Fitting an antibody to a bacterial PAS domain-containing protein

The starting design is an antibody Fv that sits against a helix and the neighboring loops of a PAS domain-containing protein from Salipaludibacillus neizhouensis. Every structure and outcome here is a prediction, with no measured affinity behind it.

Target sequence: MDISCKKILKENKNYYQSFYQYNPDAILSFDLAGIILNGNESVENLTGYSIRELRGSRLNSLVIEEIDSNLLHYLLIKAEEGLIENTKVAIRNKSGERVELAIQTAPLFVNDDVIGIYGILKG

Starting design: VH: EVQLVQSGAEVKKPGESLKISCQAFGYRFIRYAIEWIRQMPGQGLEWIGLIYPLDSDTNYNENFKGQATLSADKSSSTAYLQWSSLKASDTAMYFCARQDYKDKYARLLHYWGQGTMVTVSS VL: DVVMTQTPLSLPVTPGEPASISCTSGQSVDPENGRSLLHWYLQKPGQSPKLLIYKISNRFSGVPDRFSGSGSGTDFTLKISRVEAEDVGVYFCSQLYGNKYTFGQGTKLEIK

Structure prediction before any mutation:
């Protein structure tokens, strides 16, 4: 049982990593200041930017309209407060095209402290 | 308790610059935008713009672009309004106010600083 | 820019009587649409403005129930059912349209 149990736990971690990387939805992670830390392959497909190009920038830098930038700030504030929020925004992809997105943000907890934020983006 | 404390009244000559401060107490400074509004003598209110202290992103009233500059210092929990090349018509009470939300759209201004009177005269 | 017009600009009232302030906007308000919202502010003598009513008719926390807001489209009304001495000040309607705040000229409420 001990060997079988350890194998199941290891396989579950691999499934979670694969689920993240190959998820059809774009997943981004941010620090508490809204700086992009990482993302899965679907982020690159959706935005046209590689994760290397996105890392260190703000999602707001892609946003077309100023009201959408305010809505993203609202989501970041609420995620820091431990809340899940969502909105629709328009971004400009690498090709210069307008892309309408639904974005949902959620806090990343360690114990009771929010240490980061992730967003799920759907085109 | 939420409190915004502004720097004191100033008397300026035309062509001089202005920098007024708005120090925040009683809440996490990075969680809320600071909005700036002025009130000219005997007149109504004009929105100048806002700043998000979290990332220093700003939005300005088009009428004040090129004149007003907003900044924030997270370490001192202080927002600043700078105004270049003052005119007599810029004589006003200048307020900072903290953004509050009821929902993602209902941007509300409930907590205000006490105001900074700026007089521009030759 | 949005143009907001308040009437009257000066409103003397006997204590205990009702008061009514009108606000007309050049841009339609839709509380279900997040791009166009209407609020009311009160500036008491010597004080900073304070939020009174948001999204046309919602009283902010601590605002007495003698204050009520109503209206739709471009025409809005703030009513005070029984004016008290503490209600003196300047009342502003404001519109949040997209990213911008715009304010009416203000209505100065005074005790006769």
């Amino acid at each position: 049982m001990d060997i079988s149990c350890k194998k199941i736990l290891k396989e579950n971690k691999n499934y979670y990593q694969s689920f993240y990387q190959y998820n059809p939805d774009a997943i981004l992670s941010f620090d508490l200041a809204g700086i992009i830390l990482n993302g899965n392959e679907s982020v690159e497909n959706l935005t046209g930017y590689s994760i290397r190009e996105l890392r260190g920038s703000r999602l707001n830098s892609l946003v077309i309209e100023e009201i959408d930038s305010n809505l993203l700030h609202y989501l970041l504030i609420k995620a820091e407060e431990g809340l899940i929020e969502n909105t629709k925004v328009a971004i400009r992809n690498k090709s210069g095209e307008r892309v309408e997105l639904a974005i949902q943000t959620a806090p990343l907890f360690v114990n009771d402290d929010v240490i980061g934020i992730y967003g799920i983006l759907k085109g | 308790e939420v409190q915004l404390v502004q720097s004191g009244a100033e008397v300026k000559k035309p062509g001089e610059s202005l920098k007024i401060s708005c120090q925040a107490f009683g809440y996490r400074f990075i969680r809320y935008a600071i909005e700036w509004i002025r009130q000219m003598p005997g007149q109504g209110l004009e929105w100048i713009g806002l700043i998000y202290p979290l990332d220093s992103d700003t939005n300005y009233n088009e009428n004040f672009k090129g004149q007003a500059t907003l900044s924030a210092d997270k370490s001192s929990s202080t927002a600043y309004l700078q105004w270049s090349s003052l005119k007599a018509s810029d004589t006003a009470m200048y307020f900072c106010a903290r953004q509050d939300y009821k929902d993602k759209y209902a941007r509300l201004l409930h907590y205000w600083g006490q105001g900074t009177m700026v007089t521009v005269s030759s | 820019d949005v143009v907001m017009t308040q009437t009257p600009l000066s409103l003397p009232v006997t204590p205990g009587e009702p008061a009514s302030i009108s606000c007309t906007s050049g841009q339609s308000v839709d509380p279900e649409n997040g791009r166009s919202l209407l609020h009311w502010y009160l500036q008491k003598p010597g004080q900073s403005p304070k939020l009174l009513i948001y999204k046309i008719s919602n009283r902010f926390s601590g605002v007495p129930d003698r204050f009520s807001g109503s209206g739709s489209g471009t025409d809005f009304t703030l009513k005070i059912s029984r004016v008290e001495a503490e209600d003196v000040g300047v009342y502003f309607c404001s519109q949040l349209y997209g990213n911008k705040y715009t304010f009416g000229q203000g209505t100065k409420l005074e005790i006769k």

Antibody residues carry H: or L: for the heavy or light chain, and target residues have no prefix. Numbering runs sequentially along each chain and follows no antibody scheme.

The heavy-chain loops meet the helix running from Asn70 to Glu80, with CDR-H2 also reaching Ala33 and Arg58. The light chain lies against the loop holding Glu65, Glu66 and Ile67. Each mutant is made from the incumbent, the best design so far, and compared with it.

What does H:Y105S + L:G34P + L:R35L do? H:Tyr105 rests on Leu71, L:Gly34 grazes Ile67, and L:Arg35 lies against Ile67 while forming a salt bridge with Glu65. The mutant ranks far worse and has no reliable pose. Losing both an aromatic contact and a charge pair may be responsible.

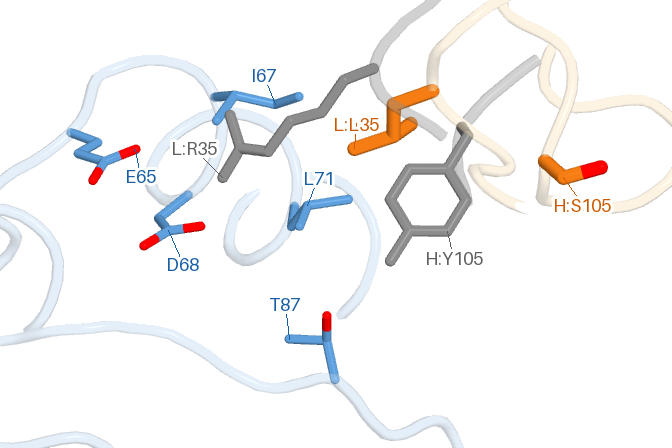
L:R35L and H:Y105S are overlaid on the incumbent's pose near Glu65, Ile67 and Leu71, with old side chains gray, new ones orange and target residues blue. Only one of the repeated predictions is pictured each time, with dashes for its possible hydrogen bonds; the description keeps to bonds found in a majority of the models.

How does H:L54I + H:D57W + H:D103K fare? H:Leu54 contacts Ala33, H:Asp57 hydrogen-bonds to Ser69, and H:Asp103 brushes Tyr74. Predicted binding is weaker. In a different pose, H:Trp57 bonds to Asn70 and lies along Asn70, His73 and Ile77, H:Ile54 grazes Leu32, and H:Lys103 has no lasting partner. The bulky indole may find its contacts at the expense of the original fit.

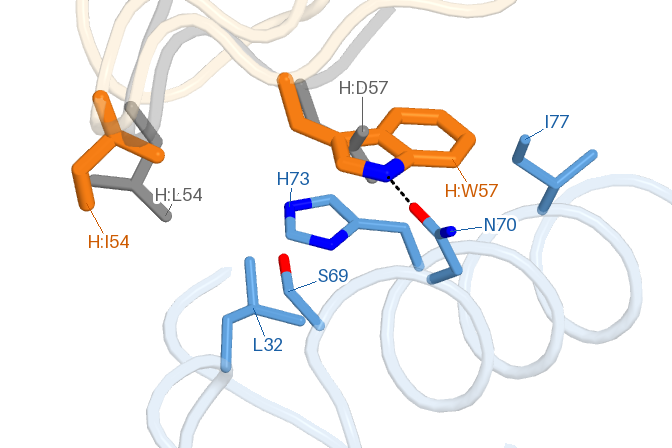
H:D57W and H:L54I appear near Leu32, Asn70, His73 and Ile77, with the incumbent overlaid on the new pose.

What follows from H:R31M + H:Y32N + L:G34L? H:Arg31 forms a salt bridge with Glu80, while H:Tyr32 and L:Gly34 lightly touch Glu81 and Ile67, respectively. The calculation strongly disfavors this mutant and cannot place it reliably. Methionine's inability to pair with an acid is a plausible cause.

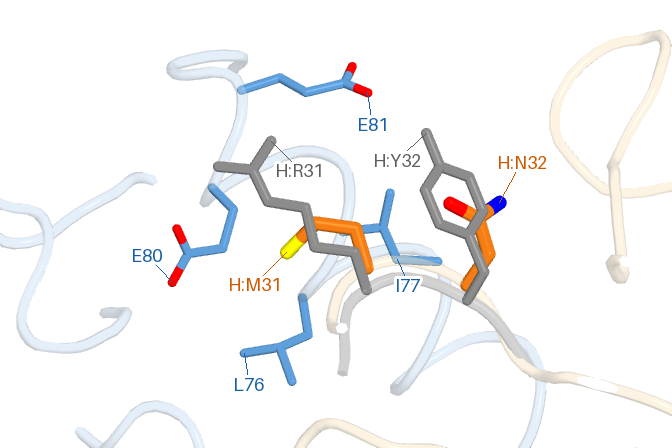
H:R31M and H:Y32N are shown with Leu76, Ile77, Glu80 and Glu81.

Does H:Y52N + H:D57Q help or hurt? H:Tyr52 hydrogen-bonds to Asn70 and lies against it and His73, while H:Asp57 bonds to Ser69. The pair is expected to hurt greatly, and no dependable pose emerges. Both amides can form hydrogen bonds, but their altered reach may not suit these partners.

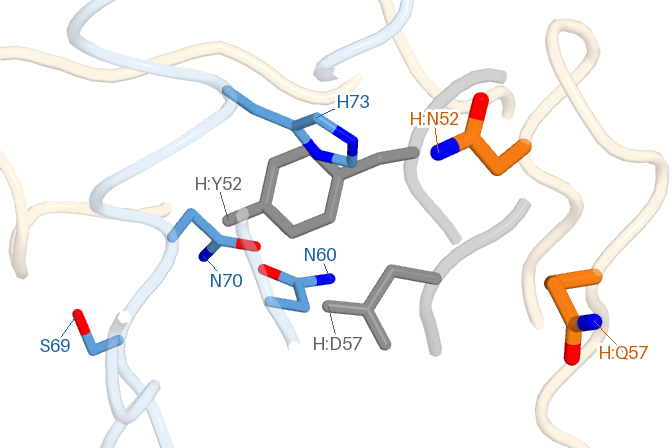
H:Y52N and H:D57Q are drawn beside Ser69, Asn70 and His73.

What about H:Y52L + H:L54Q + H:D57I? This replaces the same contacts with Ser69, Asn70 and His73, plus that of H:Leu54 with Ala33. Predicted binding is much weaker. The antibody shifts, putting H:Leu52 on Ile77, H:Ile57 on His73, Tyr74 and Ile77, and H:Gln54 just within reach of Ile77 and Glu81. The new hydrophobic contacts apparently fail to repay the lost polar ones, including the salt bridge from H:Asp55 to Arg58.

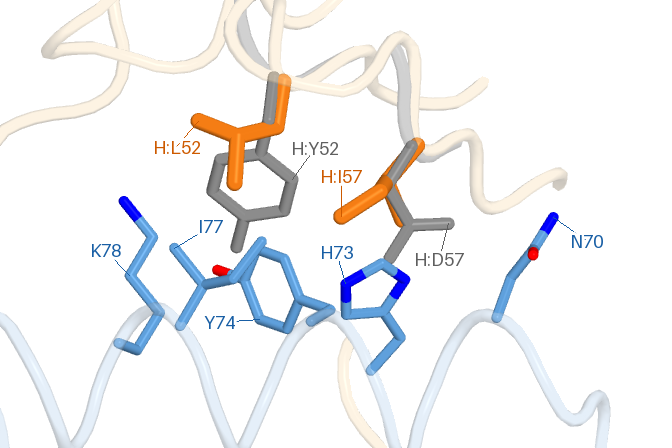
H:D57I and H:Y52L appear near His73, Tyr74 and Ile77, with the incumbent overlaid on the new pose.

How does H:R31N + H:K104V compare? H:Arg31 pairs with Glu80, and H:Lys104 lies across Leu71 and Tyr74 while bonding to the Asn86 backbone. This mutant ranks far worse, and its placement is uncertain. Two short, neutral side chains probably cannot reach the partners of the long, charged ones.

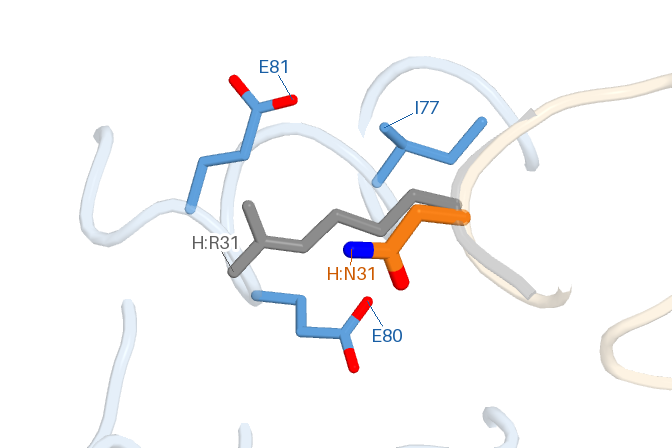
H:R31N is overlaid on the incumbent's pose near Ile77, Glu80 and Glu81.

What happens with H:Y52D + H:K104M + L:R35Y? The tyrosine contacts Asn70 and His73, the lysine Leu71, Tyr74 and Asn86, and the arginine Glu65 and Ile67. The combination is strongly disfavored by the calculation. In a shifted pose, H:Asp52 bonds to His73, and H:Met104 keeps Leu71 and Tyr74 while adding a backbone bond to Asn70. However, L:Tyr35 finds no steady partner, H:Tyr101 leaves Tyr74 and H:Tyr105 leaves Leu71, losses that may outweigh the gains.

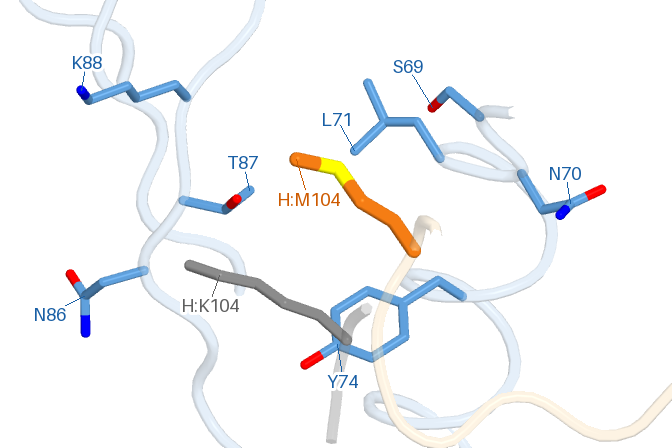
H:K104M is shown with Asn70, Leu71, Tyr74 and Asn86.

Where does H:Y52A + H:N59L + L:N99F rank? H:Tyr52 contacts Asn70 and His73, H:Asn59 grazes Glu66, and L:Asn99 hydrogen-bonds to Glu66 and Asn70. It ranks far worse, without a trustworthy pose. None of the new side chains can hydrogen-bond, which likely suits this polar patch poorly.

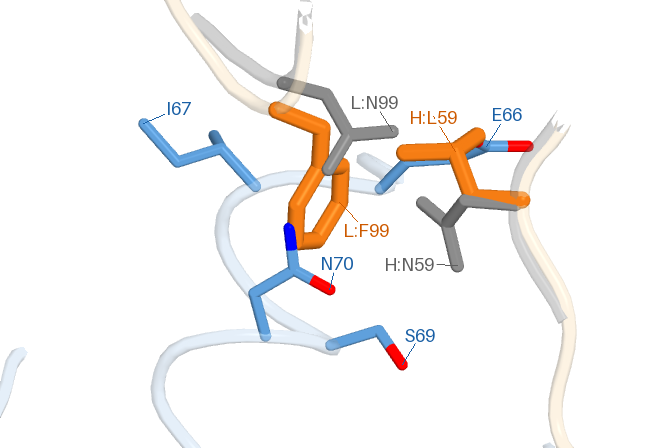
L:N99F and H:N59L are overlaid on the incumbent's pose near Glu66, Ile67 and Asn70.

What is the effect of H:Y101V + H:Y105H + L:R35Y? H:Tyr101 rests on Tyr74, H:Tyr105 on Leu71, and L:Arg35 meets Glu65 and Ile67. Predicted binding is far weaker, and the pose is unresolved. Smaller CDR-H3 side chains may cover the helix less well, and tyrosine cannot replace the salt bridge.

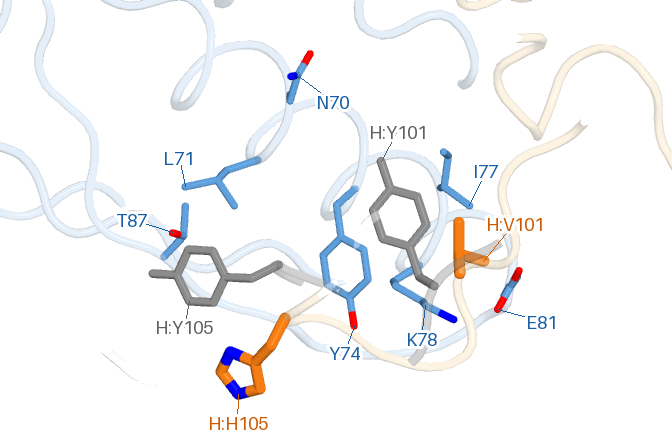
H:Y101V and H:Y105H are overlaid on the incumbent's pose near Leu71, Tyr74 and Ile77.

How does the calculation treat H:Y52L + H:Y101L + L:G34T? The two tyrosines cover Asn70, His73 and Tyr74, and the glycine skims Ile67. It strongly disfavors the mutant and settles on no clear pose. Leucine remains hydrophobic but may be a poor substitute for a flat ring with a polar tip.

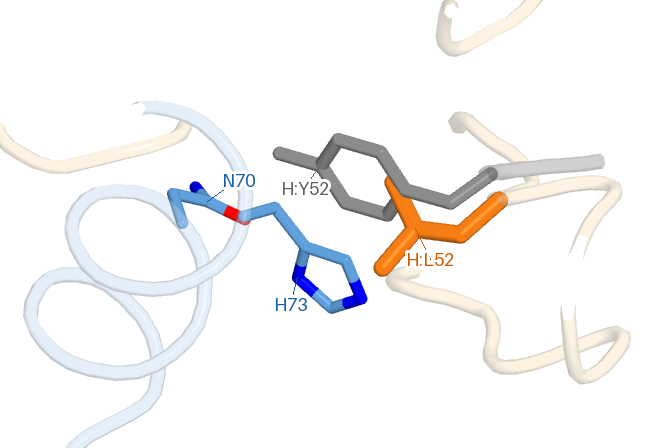
H:Y52L is overlaid on the incumbent's pose beside Asn70 and His73.

What comes of H:Y52I + L:R35F? The old residues provide a hydrogen bond to Asn70 and a salt bridge to Glu65, and also touch His73 and Ile67. The mutations are expected to hurt badly, so the starting design remains the incumbent. There is no reliable pose to inspect, but neither new side chain could preserve those polar links.

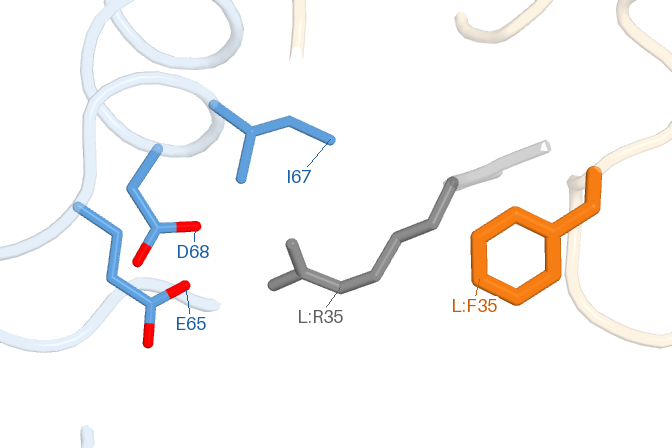
L:R35F is overlaid on the incumbent's pose near Glu65, Ile67 and Asp68.

How does H:D55Y + H:K102L + H:K104P fare? H:Asp55 pairs with Arg58 and bonds to His73, H:Lys102 has no steady partner, and H:Lys104 contacts Leu71, Tyr74 and Asn86. The mutant ranks better and becomes the incumbent. H:Tyr55 lies against Arg58 and bonds to the Ala33 backbone, H:Pro104 rests on Tyr74 with its backbone bonded to Asn70, and H:Leu102 stays free. Elsewhere, H:Asp57 takes over the Arg58 salt bridge and H:Gln99 bonds to Asn70. Proline may steady the loop while tyrosine broadens the contact, though their contributions cannot be separated.

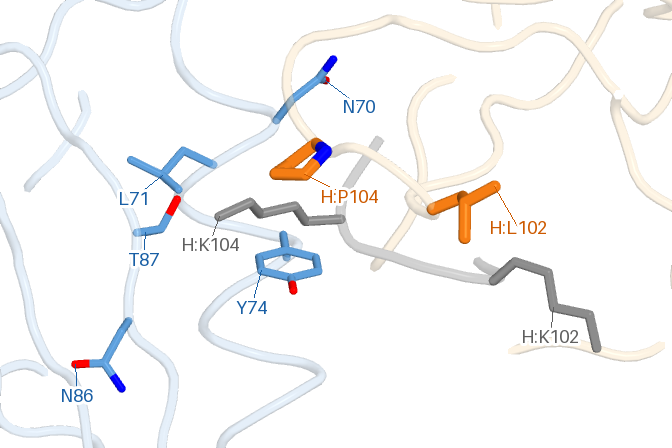
H:K104P and H:K102L are shown with Asn70, Leu71, Tyr74 and Asn86.

What does H:Y32N + H:Y52D + L:Y101S do to this incumbent? H:Tyr32 now rests on Ile77, H:Tyr52 contacts Ser69, Asn70 and His73, and L:Tyr101 has no lasting contact. The calculation favors the mutant, and all three mutations carry forward. H:Asp52 hydrogen-bonds to His73, H:Asn32 grazes His73 and Ile77, and L:Ser101 remains unengaged. The H:Arg31 backbone also bonds to His73, H:Pro104 reaches Thr87, and H:Tyr105 moves from Leu71 to Lys88. A firmer hold on His73 may explain the gain. Both heavy-chain mutations appeared earlier in disfavored mutants, so their value seems to depend on the surrounding sequence.

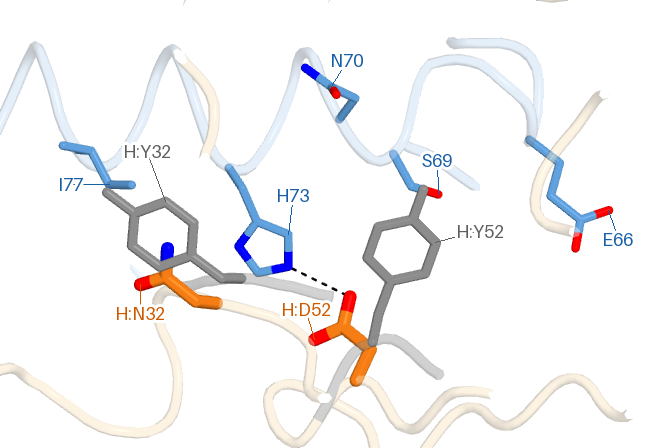
H:Y52D and H:Y32N are drawn with Ser69, Asn70, His73 and Ile77.

Does H:Q99V + L:R35S help or hurt? By now H:Gln99 has no steady contact, and L:Arg35 only skims Ile67. Predicted binding is stronger, making this the incumbent. Neither new residue holds the target, so direct contacts do not explain the result. The effect may be indirect, since the H:Ala106 backbone gains a bond to Asn70 and L:Leu96 meets Ile67, although H:Tyr105 no longer rests on Lys88. Unlike the earlier replacements of L:Arg35, this one has no salt bridge to break.

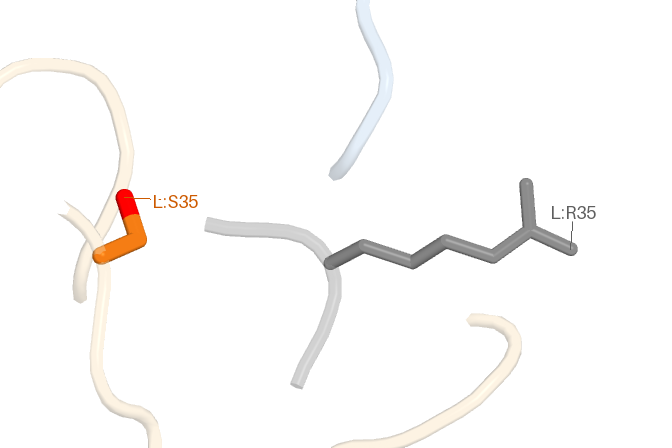
L:R35S is shown with the incumbent overlaid on the new pose and no target residue near enough to draw.

What about H:I30S + H:D52L? H:Ile30 brushes His73, while H:Asp52 lies against it and hydrogen-bonds to it. The mutant ranks far worse and cannot be placed with confidence. Leucine's inability to keep that bond is a likely cause, though the serine may contribute.

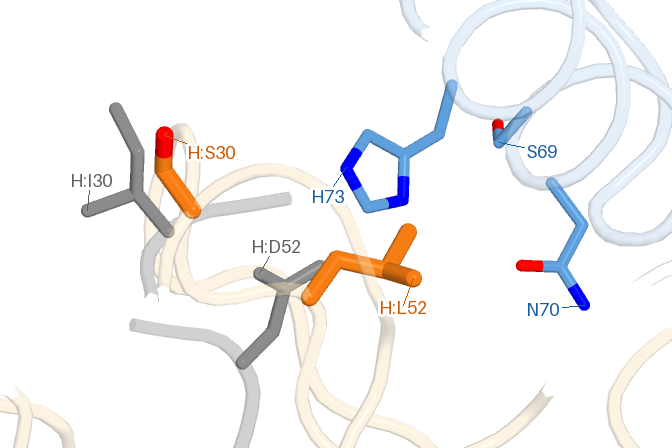
H:D52L and H:I30S appear beside Ser69, Asn70 and His73.

How does H:Y55M + H:R107E + L:L96M compare? H:Tyr55 contacts Ala33 and Arg58, H:Arg107 forms a salt bridge with Asp68, and L:Leu96 rests on Ile67. It is strongly disfavored by the calculation, and the incumbent stays. H:Met55 contacts Arg58, Asn60 and Leu72, but H:Glu107 merely grazes Asn70 and L:Met96 loses Ile67. Despite added helix contacts, the bonds from H:Ala106 to Asn70 and from L:Asn99 to Asp68 disappear. Reversing the charge beside Asp68 may loosen the hold on this loop.

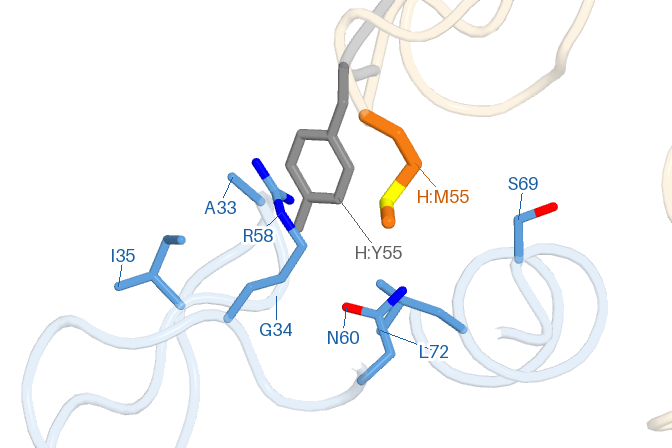
H:Y55M is shown with Ala33, Arg58, Asn60 and Leu72.

The best design overall carries H:Y32N + H:Y52D + H:D55Y + H:Q99V + H:K102L + H:K104P + L:R35S + L:Y101S. It ranks far better than the start, and its interface is predicted with confidence.

Final design: VH: EVQLVQSGAEVKKPGESLKISCQAFGYRFIRNAIEWIRQMPGQGLEWIGLIDPLYSDTNYNENFKGQATLSADKSSSTAYLQWSSLKASDTAMYFCARVDYLDPYARLLHYWGQGTMVTVSS VL: DVVMTQTPLSLPVTPGEPASISCTSGQSVDPENGSSLLHWYLQKPGQSPKLLIYKISNRFSGVPDRFSGSGSGTDFTLKISRVEAEDVGVYFCSQLYGNKSTFGQGTKLEIK

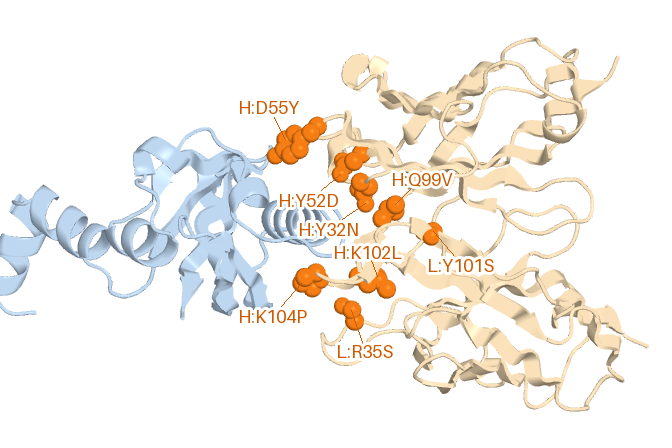
The whole final complex shows the target in pale blue, the antibody in pale orange and the side chains that differ from the start as orange spheres.

The predictions favor a binder that covers the target helix and adds polar anchors along it. His73 takes a hydrogen bond from the short acid H:Asp52, with H:Leu54 alongside. The aromatic H:Tyr101 spans Asn70, His73, Tyr74 and Ile77, while the compact H:Pro104 fits against Leu71, Tyr74 and Thr87. The CDR-H3 backbone bonds to Asn70, Leu71 and Lys88, so loop shape probably matters too.

Around that center, the predictions favor positive charges facing the target's acids, with H:Arg28 and H:Arg31 at Glu80 and H:Arg107 at Asp68. They also favor a hydrogen-bonding aromatic, H:Tyr55, beside Ala33 and Arg58, the hydrophobic L:Leu96 on Ile67, and the amide L:Asn99 along the backbone of Glu66 and Asp68.

They disfavor combinations that put an aliphatic side chain at H:52, shrink H:Tyr101, or remove a working salt bridge without a replacement. Because the mutations came in groups, these preferences are inferences, and each is best weighed against what a residue touches in the current design.